A binder to a helical surface has to solve two chemical problems at once. It must cover exposed hydrophobic side chains closely, and it must give the polar groups among them partners that compensate for the water they lose. Here that surface belonged to a DNA-binding transcriptional regulator of the MurR/RpiR family, and the binder was a nanobody of 113 residues.

The target sequence: MLPFSSPQTSPSIRDLKQLIAERRIDFPALPEKAMRLLLSQPEIIAFGTLQSVARSCGVSGTTIMRLASRSGYSSFKEMKGAFRQYLISVARMNQ

The starting nanobody: DVQLVESGGGLVQPGGSLRLSCAASESISSLPLVAWYRQGPGEQRELVAVIMRDGSIHYADSVKGRFTISRDNAKNMVYLLMSNLRPEDTAVYYCNRGVDAPWGQGTQVTVSS

Modelled complex:
């Protein structure tokens, strides 16, 4: 089984959360803390720029780009889009 | 830990204005963000506006130019000033410190002639 979505689709944040929980993907300590923040407060990245997200997470822009790559995204824009969809999904479910 | 309580909703006519308040139980200056969401009748909850700790702000396209989010750290308050209200703005409005945190009761805004 591939660690990411089928070809031609961006990995979903829900799938990524599952891979992390199953220890199928891991991050060094600083990217890991950044990912935890973004998962709990996806508004940060859904509406941020690379630099504003880096500031909010307390890491460099390069670290955010490495987080995106390690998570299976080809760009910051792709990861941001995935988080926007996640935000919509979680907001609907927490009714 | 930090509780956010919405208030200020009510009935207004189209074109009217209303200011919603989000009162925090503790310092809001330590929160990475505060956001307003809304849920209209028969609709799913959607983001309205976000204010980040660094002061950066985002609005949903449907409210840009009409709504203003602001923060008063001294009073531990976040506000949503809604202007030029339309019937489609009718909703229960919620403030939250992130979508994954527990939701409050919200405050009802009804825009009707």
């Amino acid at each position: 089984m591939l660690p990411f979505s089928s070809p031609q689709t961006s990995p979903s944040i829900r799938d990524l959360k599952q891979l992390i929980a199953e220890r199928r993907i891991d991050f060094p300590a600083l990217p890991e803390k950044a990912m935890r923040l973004l998962l709990s407060q996806p508004e940060i990245i859904a509406f941020g720029t690379l630099q504003s997200v880096a500031r909010s997470c307390g890491v460099s822009g390069t670290t955010i780009m490495r987080l995106a790559s390690r998570s299976g995204y080809s760009s910051f824009k792709e990861m941001k889009g995935a988080f926007r969809q996640y935000l919509i999904s979680v907001a609907r479910m927490n009714q | 830990d930090v509780q956010l309580v919405e208030s200020g909703g009510g009935l207004v006519q189209p074109g009217g204005s209303l200011r919603l308040s989000c009162a925090a139980s503790e310092s809001i200056s330590s929160l990475p963000l505060v956001a307003w969401y809304r849920q209209g009748p028969g609709e799913q909850r959607e983001l309205v506006a976000v204010i980040m700790r660094d002061g950066s702000i985002h609005y949903a396209d449907s409210v840009k130019g009409r709504f203003t989010i602001s923060r008063d750290n001294a009073k531990n308050m976040v506000y949503l000033l809604m202007s030029n209200l339309r019937p489609e703005d009718t909703a229960v409005y919620y403030c939250n410190r992130g979508v994954d945190a527990p939701w409050g009761q919200g405050t009802q805004v009804t825009v009707s002639s």

All the structures and binding outcomes that follow were predicted by computation, and none came from an experiment. Residues were numbered sequentially along each chain, not by an antibody scheme. Each variant was made from the best design so far, the incumbent, and compared with it.

## Position 33

Mutating leucine 33 to tyrosine, in CDR1, brought a large predicted loss. The leucine had rested against the target's Glu43 and Ile44, whereas the variant could not be placed reliably on the target. A rigid aromatic ring may have fitted poorly in the leucine's space.

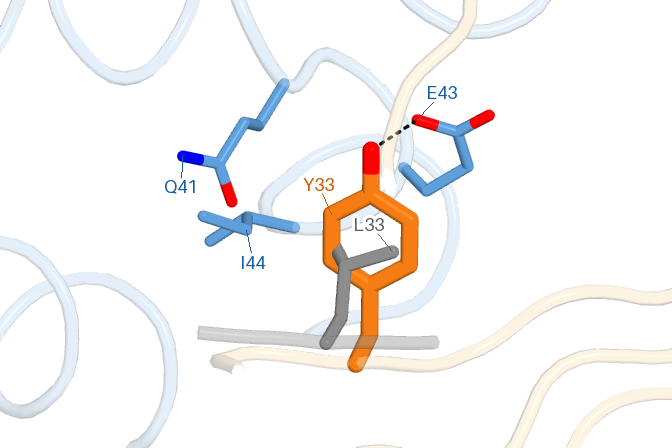
Leucine 33 to tyrosine near Gln41, Glu43 and Ile44, with the old side chain gray, the new one orange and target residues blue. Throughout, dashed lines are the polar contacts of just the one model drawn; the text counts only contacts that most of the models share.

## Position 30

Changing serine 30 to histidine was predicted to be harmless, but no help. Neither side chain at this CDR1 position touched the target consistently. The binder's Tyr37 lost contact with target Ala91 at no evident cost, and the incumbent stayed.

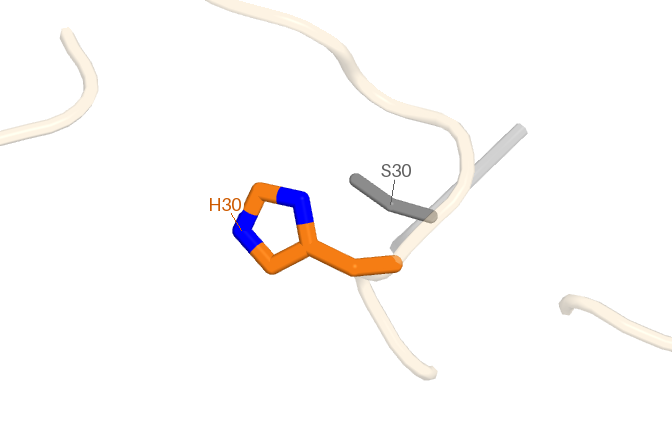
Serine 30 to histidine, with no target residue close enough to draw.

## Position 32

With proline 32 changed to isoleucine, the variant came out far ahead in the prediction. This CDR1 proline had leaned on the target's polar Gln41, while isoleucine reached Leu37 and Ile44. Burying a branched hydrocarbon against two others was the likely benefit. This variant became the incumbent.

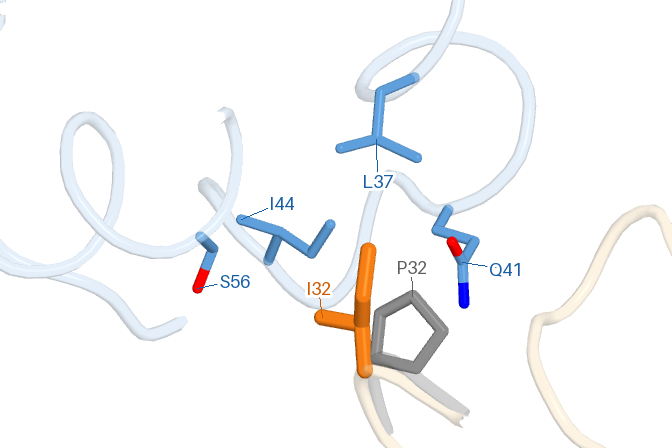
Proline 32 to isoleucine among target Leu37, Gln41, Ile44 and Ser56.

## Positions 99 and 100

Two CDR3 mutations, valine 99 to leucine and aspartate 100 to glutamate, together gave a large predicted loss. Val99 had nestled among the target's Pro42, Glu43, Leu87, Val90 and Ala91, with its backbone hydrogen-bonded to Glu43, and Asp100 had touched target Ser40. No dependable complex emerged. Both side chains had grown, so crowding was plausible, but neither could be singled out.

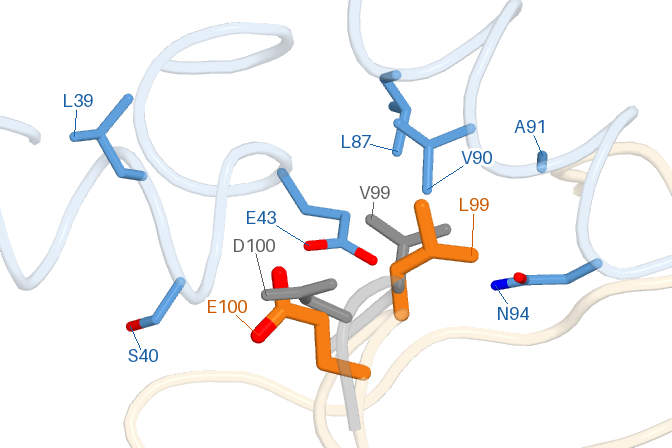
Valine 99 to leucine and aspartate 100 to glutamate, with target Ser40, Glu43, Leu87, Val90 and their neighbors.

## Position 33

The mutation of leucine 33 to threonine was predicted to be harmful. Threonine kept the contact with target Glu43, added Ile44 and hydrogen-bonded to Gln41. However, the binder's Arg97 lost its backbone hydrogen bond to that same glutamine, and Val99 no longer packed against Glu43. The new bond seemed to come at CDR3's expense.

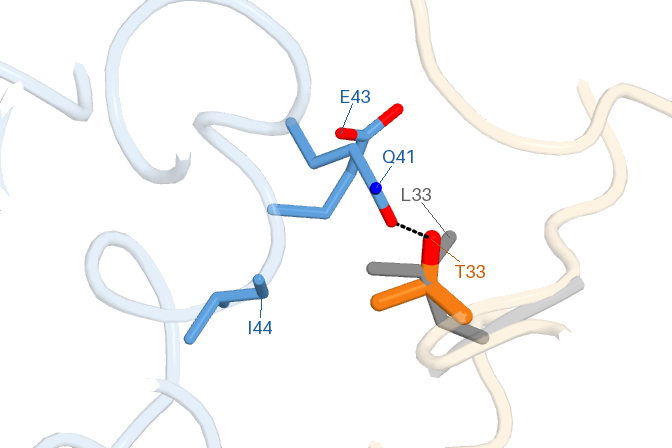
Leucine 33 to threonine beside target Gln41, Glu43 and Ile44.

## Positions 33 and 100

Pairing leucine 33 to lysine with aspartate 100 to tryptophan put the variant far behind in the prediction. The old residues had touched target Glu43 and Ser40 respectively, and the new ones yielded no trustworthy binding geometry. A positive charge near a glutamate might look attractive, but its effect could not be separated from the tryptophan's bulk.

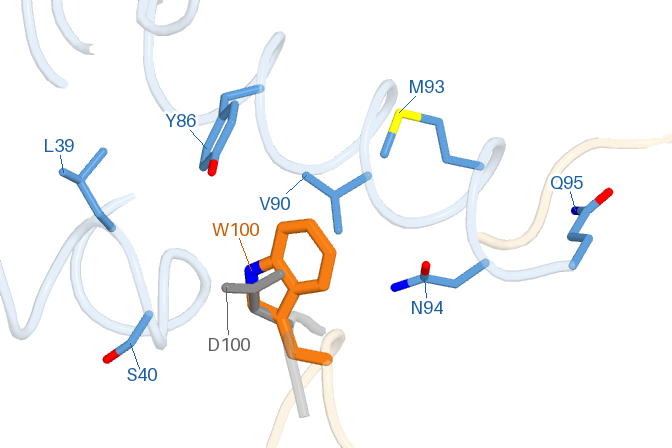
Aspartate 100 to tryptophan, with target Leu39, Ser40, Tyr86, Val90 and nearby residues.

## Positions 33 and 54

Leucine 33 to tyrosine, combined with aspartate 54 to methionine, produced a large predicted loss. Asp54 in CDR2 had formed a salt bridge with target Arg55, which neutral methionine could not replace. The placement was again uncertain, but tyrosine alone had already had that effect, so the salt bridge's worth remained unknown.

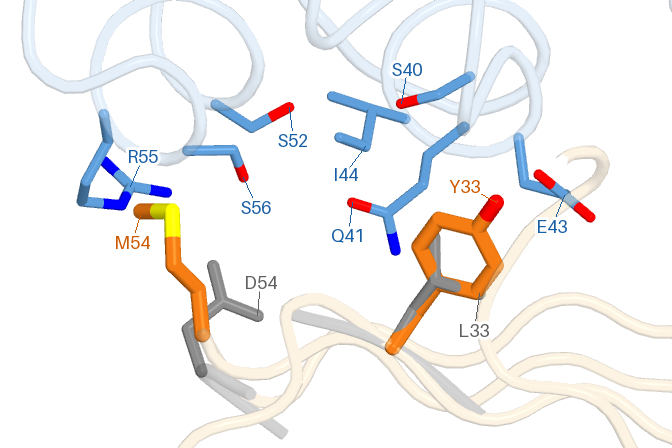
Leucine 33 to tyrosine and aspartate 54 to methionine, laid onto the earlier design's pose, with target residues including Glu43, Ile44 and Arg55.

## Position 97

Turning arginine 97 to tyrosine was predicted to be very harmful. This CDR3 residue had made a backbone hydrogen bond to target Gln41, and the variant found no convincing position on the target. Because tyrosine offers the same backbone, that contact did not explain the result. The arginine side chain may have supported the loop's shape.

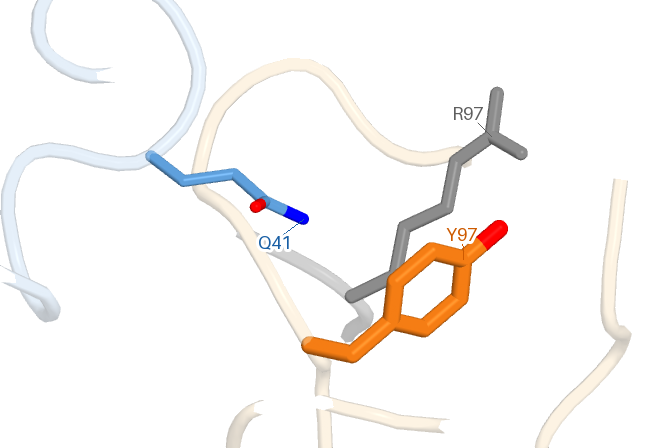
Arginine 97 to tyrosine next to target Gln41.

## Position 33

For leucine 33 to phenylalanine, the outcome was a predicted loss. The ring touched target Gln41 and Ile44 as well as the leucine's partner, Glu43, so wider contact had not meant a better fit. Since tyrosine and threonine had also fallen behind, the site appeared to prefer leucine's intermediate size and aliphatic shape.

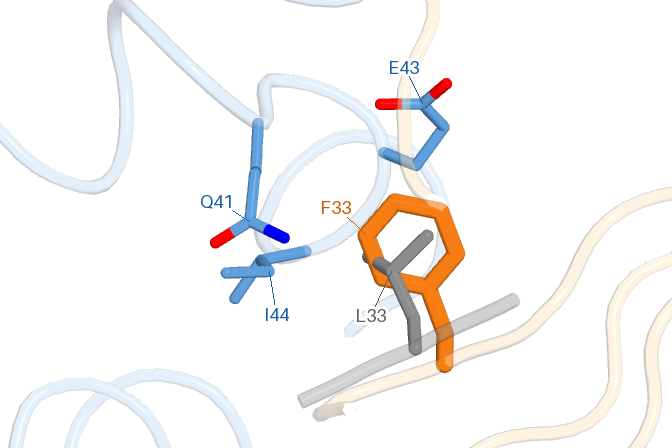
Leucine 33 to phenylalanine beside target Gln41, Glu43 and Ile44.

## Position 100

Changing aspartate 100 to leucine yielded a predicted gain. Leucine kept the contact with target Ser40 and extended to Val90, while the binder's Arg45 picked up target Asn94. A hydrocarbon probably suited the valine's neighborhood better than a carboxylate, which is costly to strip of water. The mutation joined Ile32 in the incumbent.

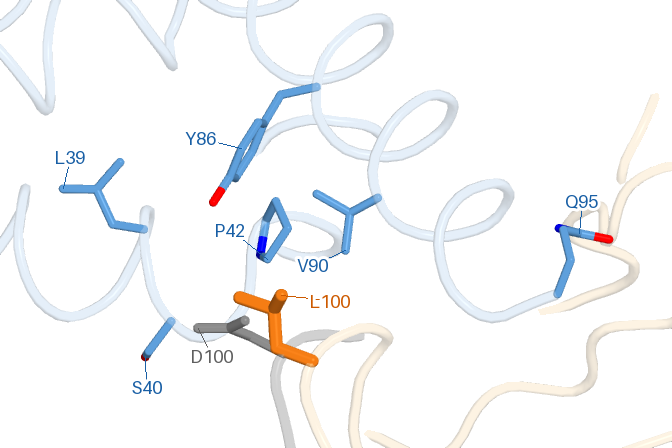
Aspartate 100 to leucine, with target Leu39, Ser40, Pro42, Tyr86, Val90 and Gln95.

## Positions 97 and 99

The variant carrying arginine 97 to serine and valine 99 to isoleucine came out far behind in the prediction. Both positions kept their partners and backbone hydrogen bonds. Elsewhere, the binder's Leu33 gained target Ile44, but its Tyr37 lost target Ala91, and its Arg45 and Trp103 lost target Asn94. The nanobody may have shifted away from that helix, though either mutation could have been responsible.

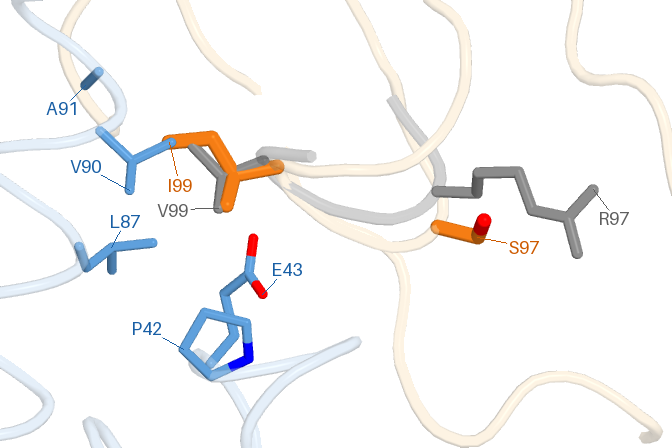
Arginine 97 to serine and valine 99 to isoleucine, with target Pro42, Glu43, Leu87, Val90 and Ala91.

## Position 99

On its own, valine 99 to phenylalanine caused a large predicted loss. The valine's seat between target Pro42, Glu43, Leu87, Val90 and Ala91 gave way to an unreliable model of the complex. Every variant that enlarged this residue had now fared badly, suggesting a pocket with little spare room, although only this one isolated the position.

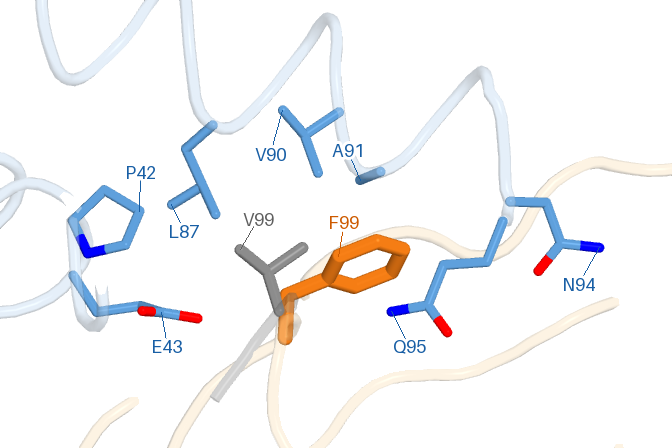
Valine 99 to phenylalanine amid target residues including Pro42, Glu43, Leu87, Val90 and Ala91.

## Positions 98 and 101

Glycine 98 to serine and alanine 101 to glycine, both in CDR3, were jointly predicted to be helpful. Gly98 had only grazed target Glu43, whereas Ser98 hydrogen-bonded to the backbone of target Ser40. Position 101 had no lasting contact before or after, and the binder's Arg45 let go of target Asn94. The new bond was a plausible cause, but so was a loop eased by Gly101. Both mutations entered the incumbent.

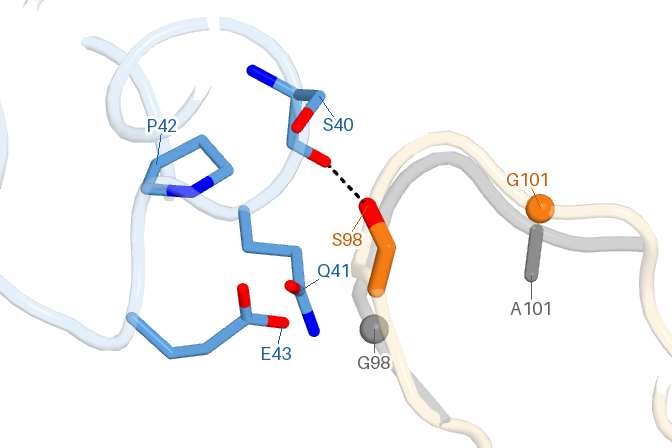
Glycine 98 to serine and alanine 101 to glycine, near target Ser40, Gln41, Pro42 and Glu43.

## Position 30

Tried on this newer incumbent, serine 30 to histidine came out level in the prediction. Once more, neither residue engaged the target steadily, and the serine was retained.

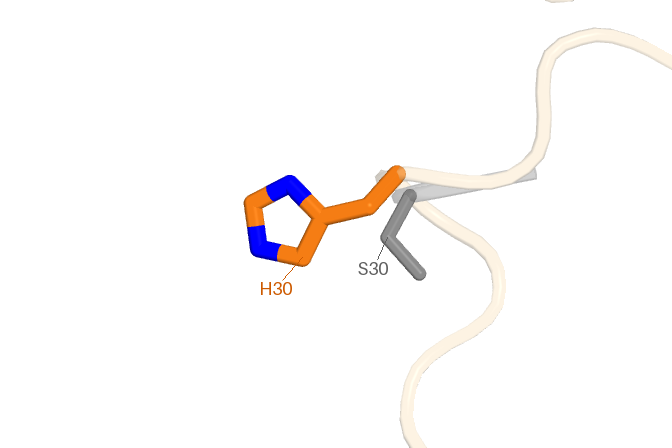
Serine 30 to histidine, with no target residue within drawing range.

## Positions 52 and 55

A predicted loss followed the CDR2 mutations methionine 52 to proline and glycine 55 to tryptophan. Met52 had lain against target Ile44, and proline gave up that hydrophobic contact. Position 55 stayed clear of the target with either residue. Both mutations also restricted the backbone, so the lost contact was only one possible cause.

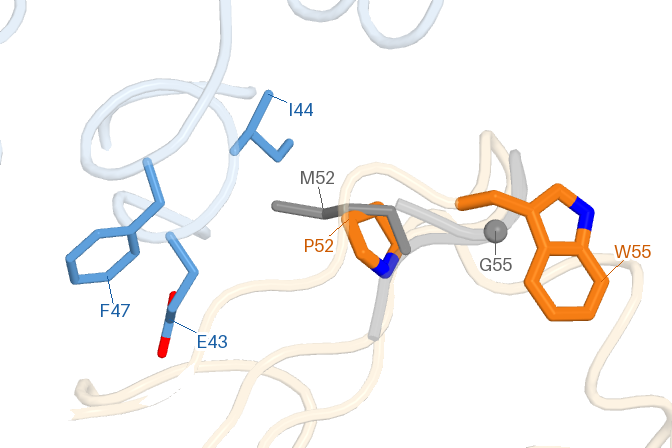
Methionine 52 to proline and glycine 55 to tryptophan, with target Glu43, Ile44 and Phe47.

## Position 55

Alone, glycine 55 to tryptophan was predicted to be very harmful. Neither residue held a target contact, yet the nanobody bound in a different orientation. The CDR2 turn may have needed glycine's backbone freedom, though the contacts did not explain why the loss was milder alongside Pro52.

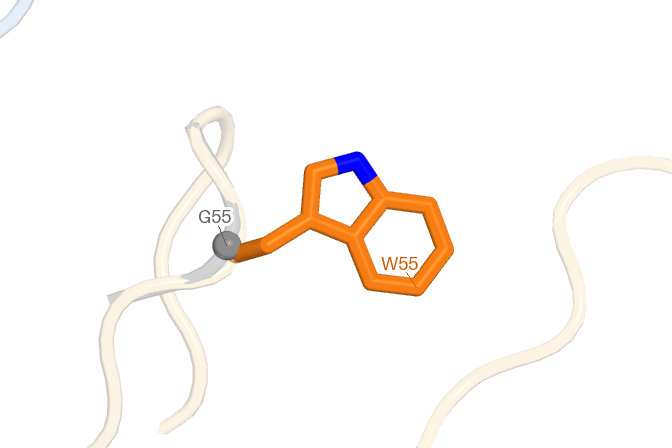
Glycine 55 to tryptophan, with the old binder laid onto the new pose and no target residue near enough to draw.

## The design and its target

The best design carried proline 32 to isoleucine, glycine 98 to serine, aspartate 100 to leucine and alanine 101 to glycine. It came out far ahead of the start in the prediction, with a confidently modelled interface.

Its sequence: DVQLVESGGGLVQPGGSLRLSCAASESISSLILVAWYRQGPGEQRELVAVIMRDGSIHYADSVKGRFTISRDNAKNMVYLLMSNLRPEDTAVYYCNRSVLGPWGQGTQVTVSS

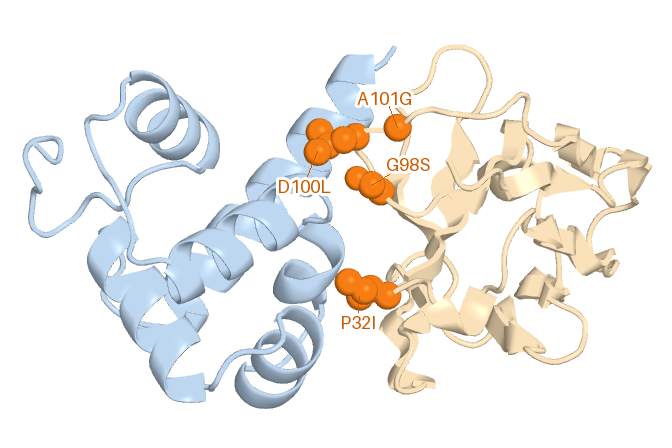
The whole final complex, with the target pale blue, the binder pale orange and side chains that differ from the start as orange spheres.

The predictions favored closely fitted aliphatic side chains on the binder: Ile32 against target Leu37 and Ile44, Leu33 against Glu43 and Ile44, Leu100 against Ser40 and Val90, and compact Val99 among Pro42, Leu87, Val90 and Ala91. The binder's Met52 also covered target Ile44, while its Leu47, Val50 and His58 surrounded target Phe47, a grouping no variant tested.

Polar contacts completed the modelled interface. CDR3 made backbone hydrogen bonds from Arg97 to target Gln41 and from Val99 to target Glu43 and Asn94, and the small, polar Ser98 bonded to the backbone of target Ser40. The binder's Tyr37, Gln44 and Asp54 paired with the target's Glu43, Arg92 and Arg55 respectively, though their individual value was not established.

The predictions argued against aromatic or small polar residues at binder position 33, anything larger than valine at 99, and replacing Arg97 or Gly55. Above all, they favored covering the target's hydrophobic patches without crowding the interface or disturbing the nanobody's loops.